# Side-chain swaps in an antibody Fv against the toxin RelE

The target was the addiction module toxin RelE from unclassified Xanthomonadales: MRRLNLSRSAEKSLRRVPQKPQKQLAEKLLQLSIDPRPADSIKLADSDYFRVRVADYRIVYAFSTTTVEVLLVDHRDQVYRRLPR

The starting Fv, numbered sequentially along each chain, was: VH: EVQLQESGPSLVKPSQTLSLTCSVTGDSISREFWSWIRKFPGNKLEYMGYIFYGDITGYHPSLKSRISITRDTSKNQYYLQLNSVTTEDTATYYCARLPLEYWGQGTSVTVSS VL: DIVLTQSPATLSVTPGDSVSLSCRASQSISTYLHWYQQKSHESPRLLIKYASTRESGIPSRFSGSGSGTDFTLSINSVETEDFGMYFCQQLKSSLFTFGGGTKLEIK

Folding the sequences together gives this model.
């Protein structure tokens, strides 16, 4: 099982999400700590980052054998502006 | 090593609120998912819910109207409140870190007049 | 809800016997299944994670197999300390559910 680490940006964004999608995001984060490569995950081009979808939100993350590092949690309209590279 | 310890009353009257404390050592409760599970007479286990970063909670649908999980990160403790209890809430209550590799020893709670 | 059905409900054996405990899921859960042992007055102890991976410190006489809907916990040559309850738990859904348990008791 992997430890889950949220970036400060991801933490801040998650706190601002309305209650229903916020719970869906938390549930997805739990699933990523169990399996960091679910069927709906997409590897982002030219990076070590992956993306999953939760309603109108996206989670951008990386993982190792011991951790899941959550870079961003954001609305689909905003997430591409904040991706590294 | 991660250790969890439940505490609270062993007897609660019907219609009252059951309140339990989980004290954690060896890990910070400010991270990860921290949960409550109960075991009924007859050995049925029920996952009740969790608390996560930012005080985000998720509850079993059957308990959603009666359950509250909260935390105090400065004490490294998290709490269960279960409102309006009945005799059907008689169980051994466990705290555990998800995905359930670390459990407390459990505390027996009887709901009776 | 994902329902887990364990069988048999009770299994009576003599120390030294080898046994198999069944857990069946109501829908495919891939390999997202854990096995626990719980002795009287103790908390559940994780034995097998992800259907087949033995937890650190668990004796090699315990093994797990299966995927999808049918899972088995095997105990090769039961020892006296192995008597107690055995539960399966699914982790496919974040609404975790448990099987009803198998009681392993001395014959």
């Amino acid at each position: 099982m992997r430890r889950l680490n949220l970036s400060r940006s991801a933490e801040k964004s998650l706190r601002r999400v309305p209650q229903k999608p916020q719970k869906q995001l938390a549930e997805k984060l739990l699933q990523l700590s169990i399996d960091p490569r679910p069927a709906d995950s997409i590897k982002l081009a030219d990076s070590d980052y992956f993306r999953v979808r939760v309603a109108d939100y996206r989670i951008v993350y990386a993982f190792s054998t011991t951790t899941v590092e959550v870079l961003l949690v954001d609305h689909r309209d905003q997430v591409y502006r904040r991706l590294p590279r | 090593e991660v250790q969890l310890q439940e505490s609270g009353p062993s007897l609660v009257k019907p219609s009252q609120t059951l309140s339990l404390t989980c004290s954690v050592t060896g890990d910070s409760i400010s991270r990860e998912f921290w949960s409550w599970i109960r075991k009924f007479p007859g050995n049925k286990l029920e996952y009740m819910g969790y608390i996560f970063y930012g005080d985000i909670t998720g509850y079993h649908p059957s308990l959603k109207s009666r359950i509250s999980i909260t935390r105090d990160t400065s004490k490294n403790q998290y709490y269960l409140q279960l409102n309006s209890v009945t005799t059907e809430d008689t169980a051994t209550y466990y705290c555990a870190r998800l995905p359930l590799e670390y459990w407390g020893q459990g505390t027996s709670v009887t709901v009776s007049s | 809800d994902i329902v887990l059905t364990q069988s048999p409900a009770t299994l009576s054996v003599t120390p030294g016997d080898s046994v198999s405990l069944s857990c069946r899921a109501s829908q495919s859960i891939s390999t997202y299944l854990h096995w626990y042992q719980q002795k009287s007055h103790e908390s559940p102890r994780l034995l097998i994670k992800y259907a087949s991976t033995r937890e650190s410190g668990i004796p090699s006489r315990f093994s797990g197999s299966g995927s999808g809907t049918d899972f088995t916990l095997s105990i090769n040559s039961v020892e006296t300390e192995d008597f107690g309850m055995y539960f399966c738990q699914q982790l496919k859904s974040s609404l975790f559910t448990f099987g009803g348990g198998t009681k392993l008791e001395i014959k």

All structures and binding effects described here were computed rather than measured, and remain predictions however plausible they seem.

## Heavy-chain Thr57→Ala

The Thr57→Ala mutant was expected to bind about as well as the starting design, and was not kept. Both threonine and alanine at this CDR-H2 position only grazed target Lys23, so the side chain apparently contributed little.

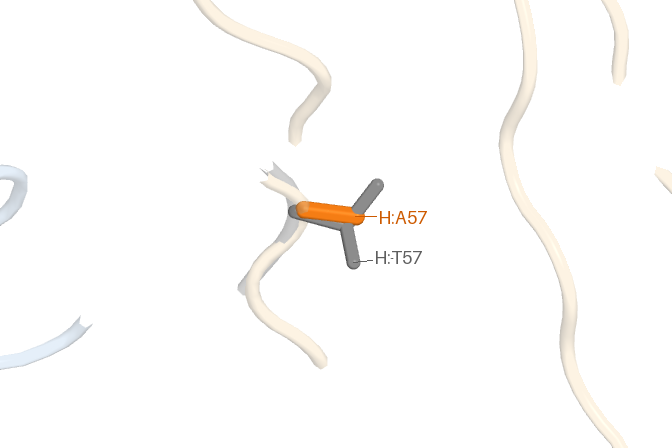
Heavy-chain Thr57→Ala, with the old side chain gray and the new one orange; target residues, blue in close-ups, are too distant to appear here. Each close-up shows one of several predicted models, with close polar atoms joined by dashes; the description keeps to bonds found in a majority of the models.

## Heavy-chain Tyr53→Arg/Ile56→Met

Tyr53→Arg/Ile56→Met left predicted binding essentially unchanged, and the starting design stayed. In CDR-H2, Tyr53 had rested against target Glu11, whereas arginine formed a salt bridge with it and touched target Leu6. Methionine preserved the contacts of Ile56 with target Leu14 and Gln22 and reached Ala26. The new salt bridge may have only repaid the cost of desolvating its charges.

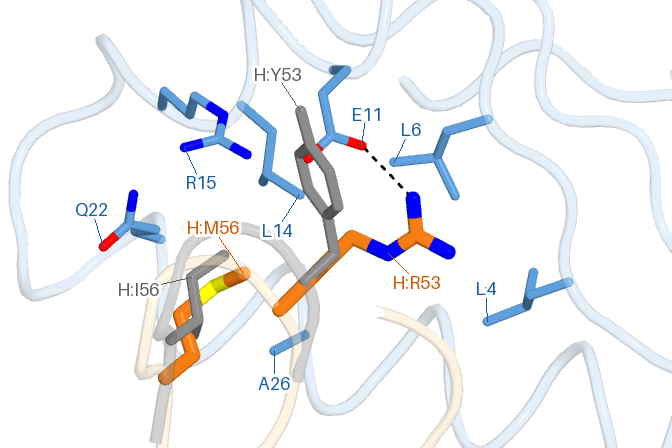
Heavy-chain Tyr53→Arg/Ile56→Met near target Leu6, Glu11, Leu14, Gln22 and Ala26.

## Light-chain Phe96→Pro

No clear change in binding was predicted for Phe96→Pro, which was set aside. The CDR-L3 ring had lain against target Leu30 and Ile34, and proline held neither. The Fv shifted: heavy-chain Tyr50 lost target Glu27, while heavy-chain Tyr53 gained a hydrogen bond to the target Leu4 backbone and packed against Leu6. This rearrangement may have offset the missing ring.

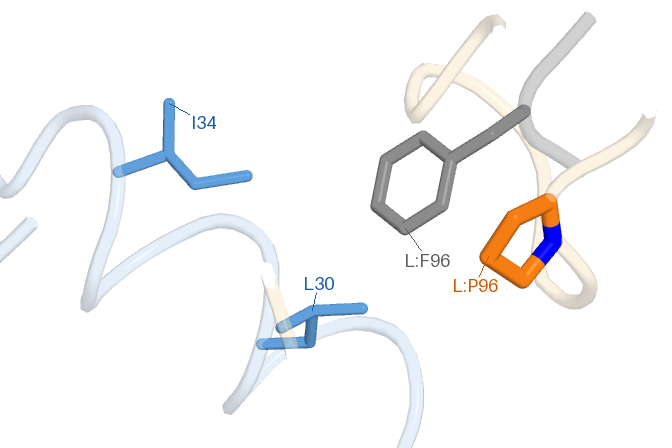
Light-chain Phe96→Pro beside target Leu30 and Ile34.

## Light-chain Ser93→Gln

With Ser93→Gln, expected binding again matched that of the starting design, which was retained. Neither residue at this CDR-L3 position made lasting contact with the target, although neighbouring light-chain Ser94 now leaned on target Glu27.

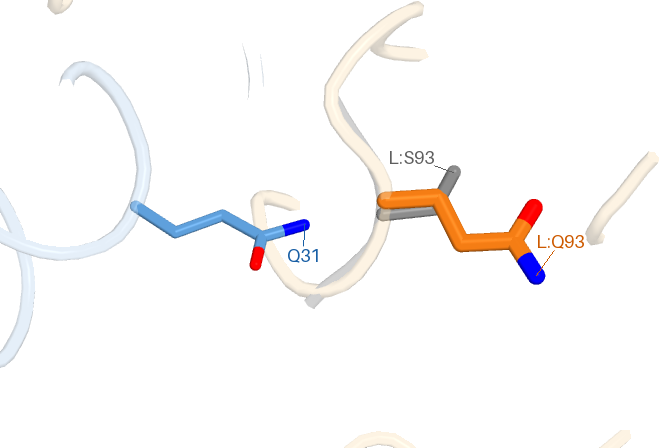
Light-chain Ser93→Gln near target Gln31.

## Heavy-chain Asp27→Ile/Pro99→Arg

The Asp27→Ile/Pro99→Arg mutant was expected to be a much weaker binder and was rejected. Isoleucine in CDR-H1 abolished the salt bridge from Asp27 to target Arg3. In CDR-H3, proline had touched target Met1 and Ile34; arginine exchanged Ile34 for Arg3. Target Arg3 thus lost a negative partner and gained a positive neighbour, a likely penalty that could not be divided between the swaps.

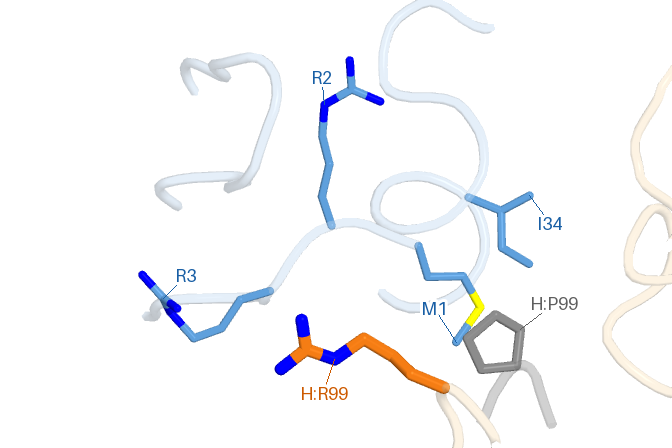
Heavy-chain Pro99→Arg among target Met1, Arg2, Arg3 and Ile34.

## Heavy-chain Tyr50→Asp/Ile56→Leu

A weaker binder was predicted from Tyr50→Asp/Ile56→Leu, so neither swap was carried forward. Tyr50, in CDR-H2, had packed against and hydrogen-bonded to target Glu27. Aspartate lost both interactions and brought a like charge to that region. Since leucine still met target Leu14 and Gln22, the missing tyrosine seemed the likelier cause.

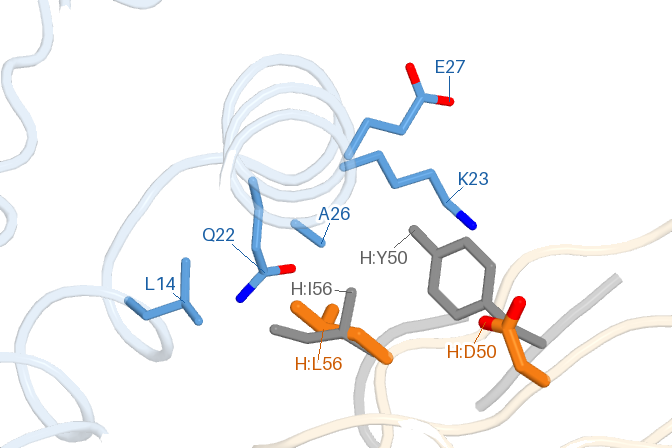
Heavy-chain Tyr50→Asp/Ile56→Leu facing target Leu14, Gln22 and Glu27.

## Light-chain Ser94→Thr

Ser94→Thr was expected to give a stronger binder, and this mutant became the best design so far. Threonine kept the hydrogen bond that serine had made from CDR-L3 to target Glu27 and added packing against target Leu30. Its extra methyl group plausibly suited a spot where a carboxylate adjoined a hydrophobic surface. Elsewhere, heavy-chain Tyr53 reached target Leu6, and heavy-chain Thr57 hydrogen-bonded to target Lys23.

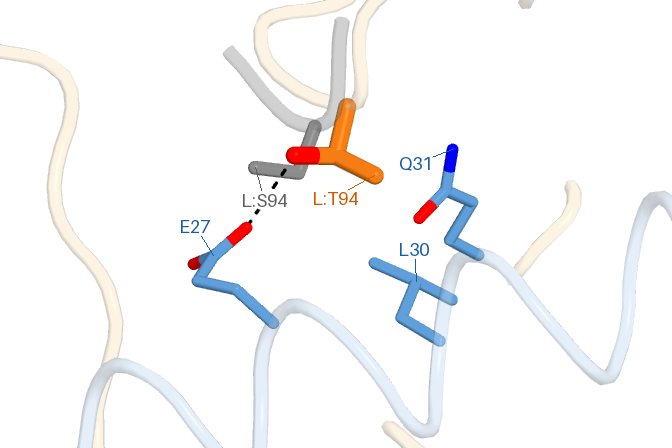
Light-chain Ser94→Thr beside target Glu27, Leu30 and Gln31.

## Heavy-chain Gly54→Asn/Pro99→Gly

Added to that design, Gly54→Asn/Pro99→Gly yielded a binder expected to be stronger still, and both swaps were kept. Gly54 in CDR-H2 had made no stable contact. Asparagine, whose amide both donates and accepts hydrogen bonds, bonded to the target Glu11 backbone and to Arg15, against which it also packed. Gly99 gave up target Ile34 and only brushed Met1. Meanwhile, heavy-chain Phe52 packed against target Leu6, and heavy-chain Tyr53 bonded to that residue's backbone. The asparagine offered the more evident explanation, but it was not tested alone.

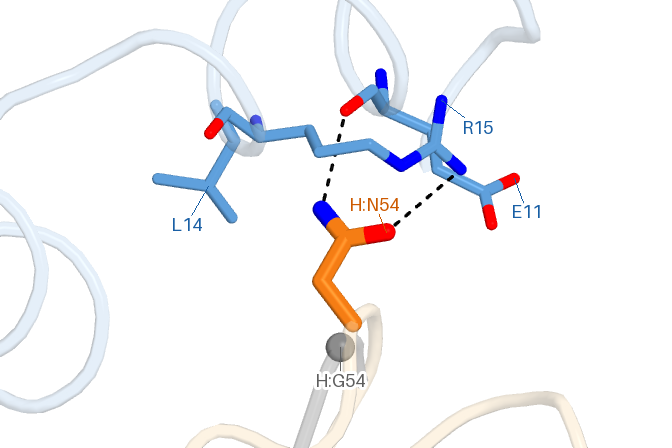
Heavy-chain Gly54→Asn near target Glu11, Leu14 and Arg15.

## Heavy-chain Thr57→Trp/light-chain Leu91→Glu

Heavy-chain Thr57→Trp/light-chain Leu91→Glu produced what was expected to be a far weaker binder than the best design so far, and was discarded. The backbone hydrogen bond from Thr57 to target Lys23 disappeared, and tryptophan scarcely reached that lysine. In CDR-L3, glutamate lay against target Ile34 as leucine had. Pressing a carboxylate onto this hydrophobic side chain was probably costly, though the bulky tryptophan may have shared the blame.

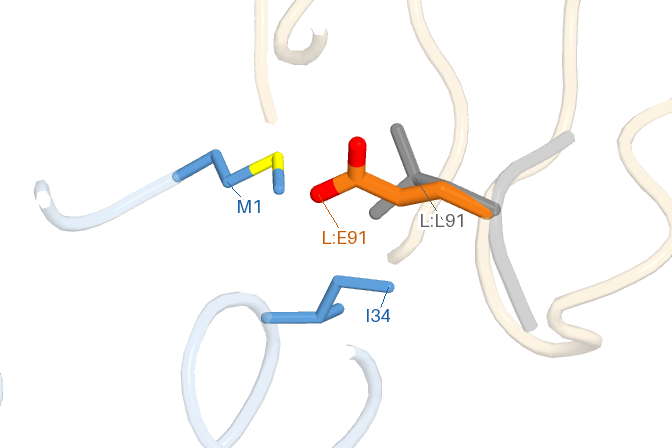
Light-chain Leu91→Glu beside target Met1 and Ile34.

## Heavy-chain Phe33→Leu/Asn54→Tyr

The Phe33→Leu/Asn54→Tyr mutant was predicted to be a much weaker binder and was dropped. Phe33 in CDR-H1 had covered target Leu29 and Leu30, but the smaller leucine reached only Leu30. Tyr54 packed against target Glu11 and Arg15 and hydrogen-bonded to Glu11, yet lacked the asparagine's bonds to the backbone and to Arg15. Heavy-chain Phe52 and Tyr53 also lost their packing and backbone bond, respectively, at target Leu6. Poorer hydrophobic cover and altered polar geometry may both have mattered.

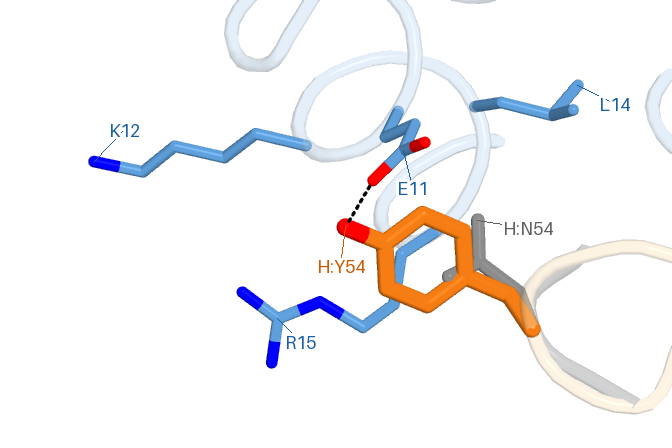
Heavy-chain Asn54→Tyr near target Glu11, Lys12, Leu14 and Arg15.

## Heavy-chain Tyr50→Trp/Gly99→Arg/light-chain Leu91→Tyr

A far weaker binder was expected from heavy-chain Tyr50→Trp/Gly99→Arg/light-chain Leu91→Tyr, leaving the best design so far in place. Tryptophan kept the packing against target Glu27 and Leu30 but not the hydrogen bond to Glu27. Arg99 met target Met1 and once more lay against Arg3, suggesting charge repulsion. Tyr91 retained target Ile34 and added Met1. The heavy-chain hydrogen bonds to the backbone of target Leu6 and Glu11 were lost, perhaps because the larger residues disturbed the fit.

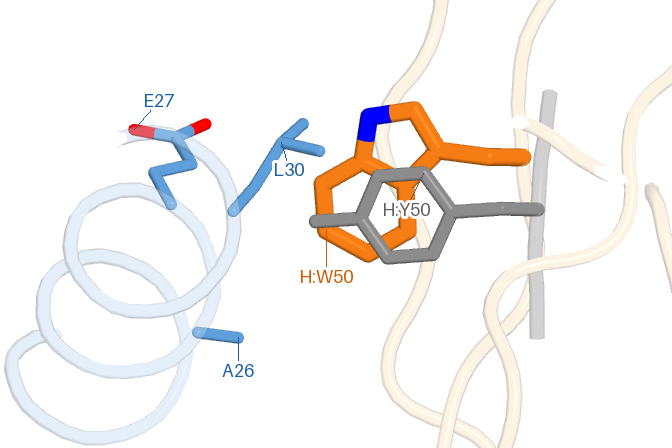
Heavy-chain Tyr50→Trp facing target Ala26, Glu27 and Leu30.

## Heavy-chain Arg31→Trp/Arg97→Gln/Gly99→Val

Arg31→Trp/Arg97→Gln/Gly99→Val was expected to make a weaker binder and was not adopted. Arg31 in CDR-H1 and Arg97 in CDR-H3 had both sat near the like charge of target Arg3, with Arg97 packing against it. Trp31 instead touched target Glu11, Gln97 made no persistent contact, and Val99 lay against target Met1, Arg2 and Arg3. Any relief from repulsion was apparently outweighed, possibly because heavy-chain Glu32 lost its salt bridge to target Arg3 and heavy-chain Tyr53 its backbone bond to target Leu6.

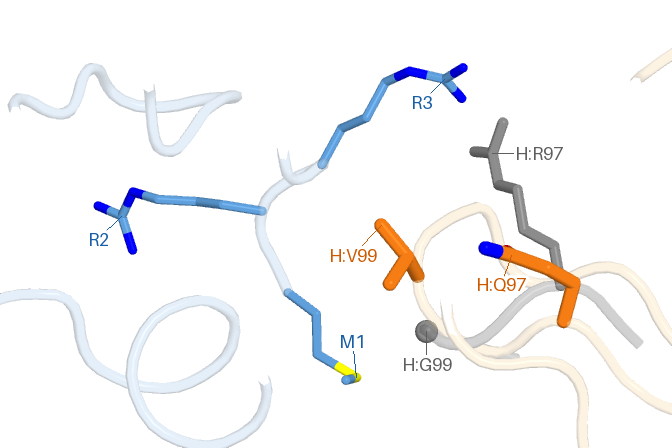
Heavy-chain Arg97→Gln/Gly99→Val beside target Met1, Arg2 and Arg3.

## Heavy-chain Leu98→His

The single swap Leu98→His gave a predicted weaker binder and was passed over. Histidine preserved the packing of this CDR-H3 position against target Met1 and Leu30, and added a hydrogen bond to target Ser33. However, heavy-chain Phe52 left target Leu6, and heavy-chain Tyr53 and Asn54 lost their bonds to the target backbone. In this setting, the local gain seemed to come at the expense of CDR-H2.

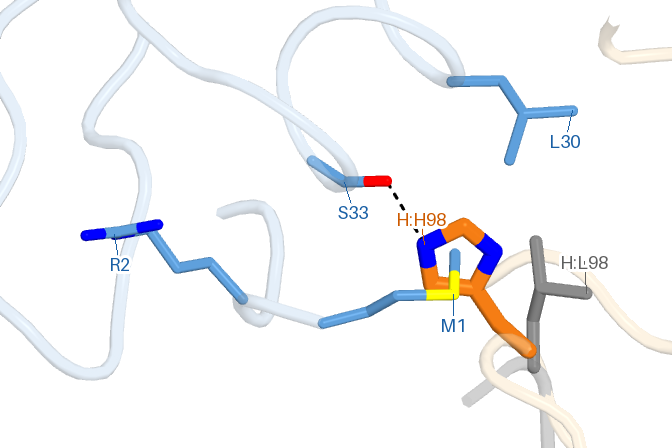
Heavy-chain Leu98→His among target Met1, Arg2, Leu30 and Ser33.

## Heavy-chain Asn54→Asp/light-chain Tyr50→Phe

The heavy-chain Asn54→Asp/light-chain Tyr50→Phe mutant was expected to be a weaker binder, and the best design so far stood. Aspartate formed a salt bridge with target Arg15 but, lacking an amide donor, lost the bond to the target Glu11 backbone. In CDR-L2, tyrosine had packed against target Ile34 and bonded to its backbone, whereas phenylalanine touched only Met1. The salt bridge apparently could not replace these backbone hydrogen bonds.

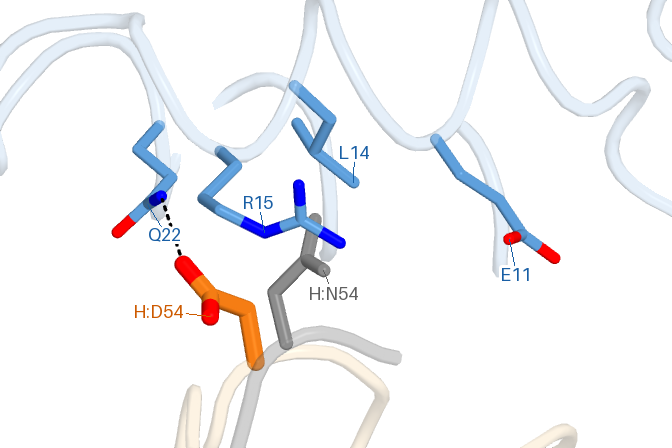
Heavy-chain Asn54→Asp near target Glu11, Leu14, Arg15 and Gln22.

## Heavy-chain Glu32→Asp/Leu98→His/Leu100→Phe

Glu32→Asp/Leu98→His/Leu100→Phe was expected to be a stronger binder than the best design so far, and replaced it. The shorter aspartate in CDR-H1 kept the salt bridge to target Arg3, while adding packing against target Leu4 and a hydrogen bond to its backbone. His98 again bonded to target Ser33 and touched Met1, though it left Leu30. In CDR-H3, Leu100 had made no lasting contact, but phenylalanine reached target Met1, as light-chain Phe96 now did too.

This time the CDR-H2 backbone bonds survived. Because histidine alone had been unfavorable, the gain presumably depended on one or both of its companions.

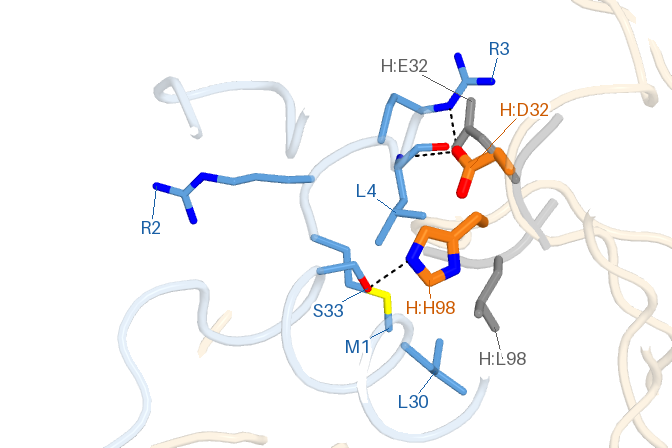
Heavy-chain Glu32→Asp/Leu98→His near target Met1, Arg3, Leu4, Leu30 and Ser33.

## The final design

The best design overall combined heavy-chain Glu32→Asp/Gly54→Asn/Leu98→His/Pro99→Gly/Leu100→Phe with light-chain Ser94→Thr. Its interface was modelled with confidence, and it was expected to be a much stronger binder than the starting Fv.

Its sequence was: VH: EVQLQESGPSLVKPSQTLSLTCSVTGDSISRDFWSWIRKFPGNKLEYMGYIFYNDITGYHPSLKSRISITRDTSKNQYYLQLNSVTTEDTATYYCARHGFEYWGQGTSVTVSS VL: DIVLTQSPATLSVTPGDSVSLSCRASQSISTYLHWYQQKSHESPRLLIKYASTRESGIPSRFSGSGSGTDFTLSINSVETEDFGMYFCQQLKSTLFTFGGGTKLEIK

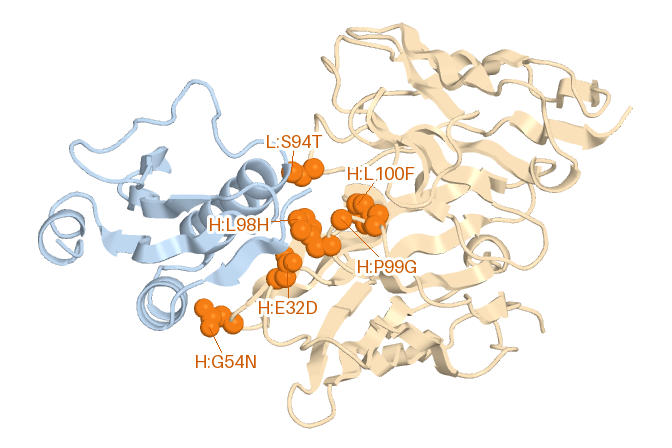
The final complex, with the target pale blue, the binder pale orange and side chains that differ from the start as orange spheres.

## What the predictions favored against RelE

The predictions favored nonpolar cover over target Met1, Leu4, Leu6, Leu29, Leu30 and Ile34, supplied by heavy-chain Phe33, Phe52 and Phe100 and light-chain Leu91 and Phe96, although the last was replaceable when tested. Target Arg3 was best met by acidic residues at heavy-chain positions 27 and 32, and target Glu27 by the hydroxyls of heavy-chain Tyr50 and light-chain Thr94, the latter also covering target Leu30.

Hydrogen bonds to the target backbone were a recurring feature of the favored designs, involving heavy-chain Asp32, Tyr53 and Asn54 and light-chain Tyr50. Heavy-chain position 54 did best with a small neutral amide, and His98 was favored only alongside other swaps.

The features to avoid, inferred mostly from combined swaps, were arginine at heavy-chain position 99 beside target Arg3, a carboxylate facing target Glu27 or Ile34, and added bulk that dislodged existing hydrogen bonds. New contacts were not enough to improve predicted binding when established ones were lost in exchange.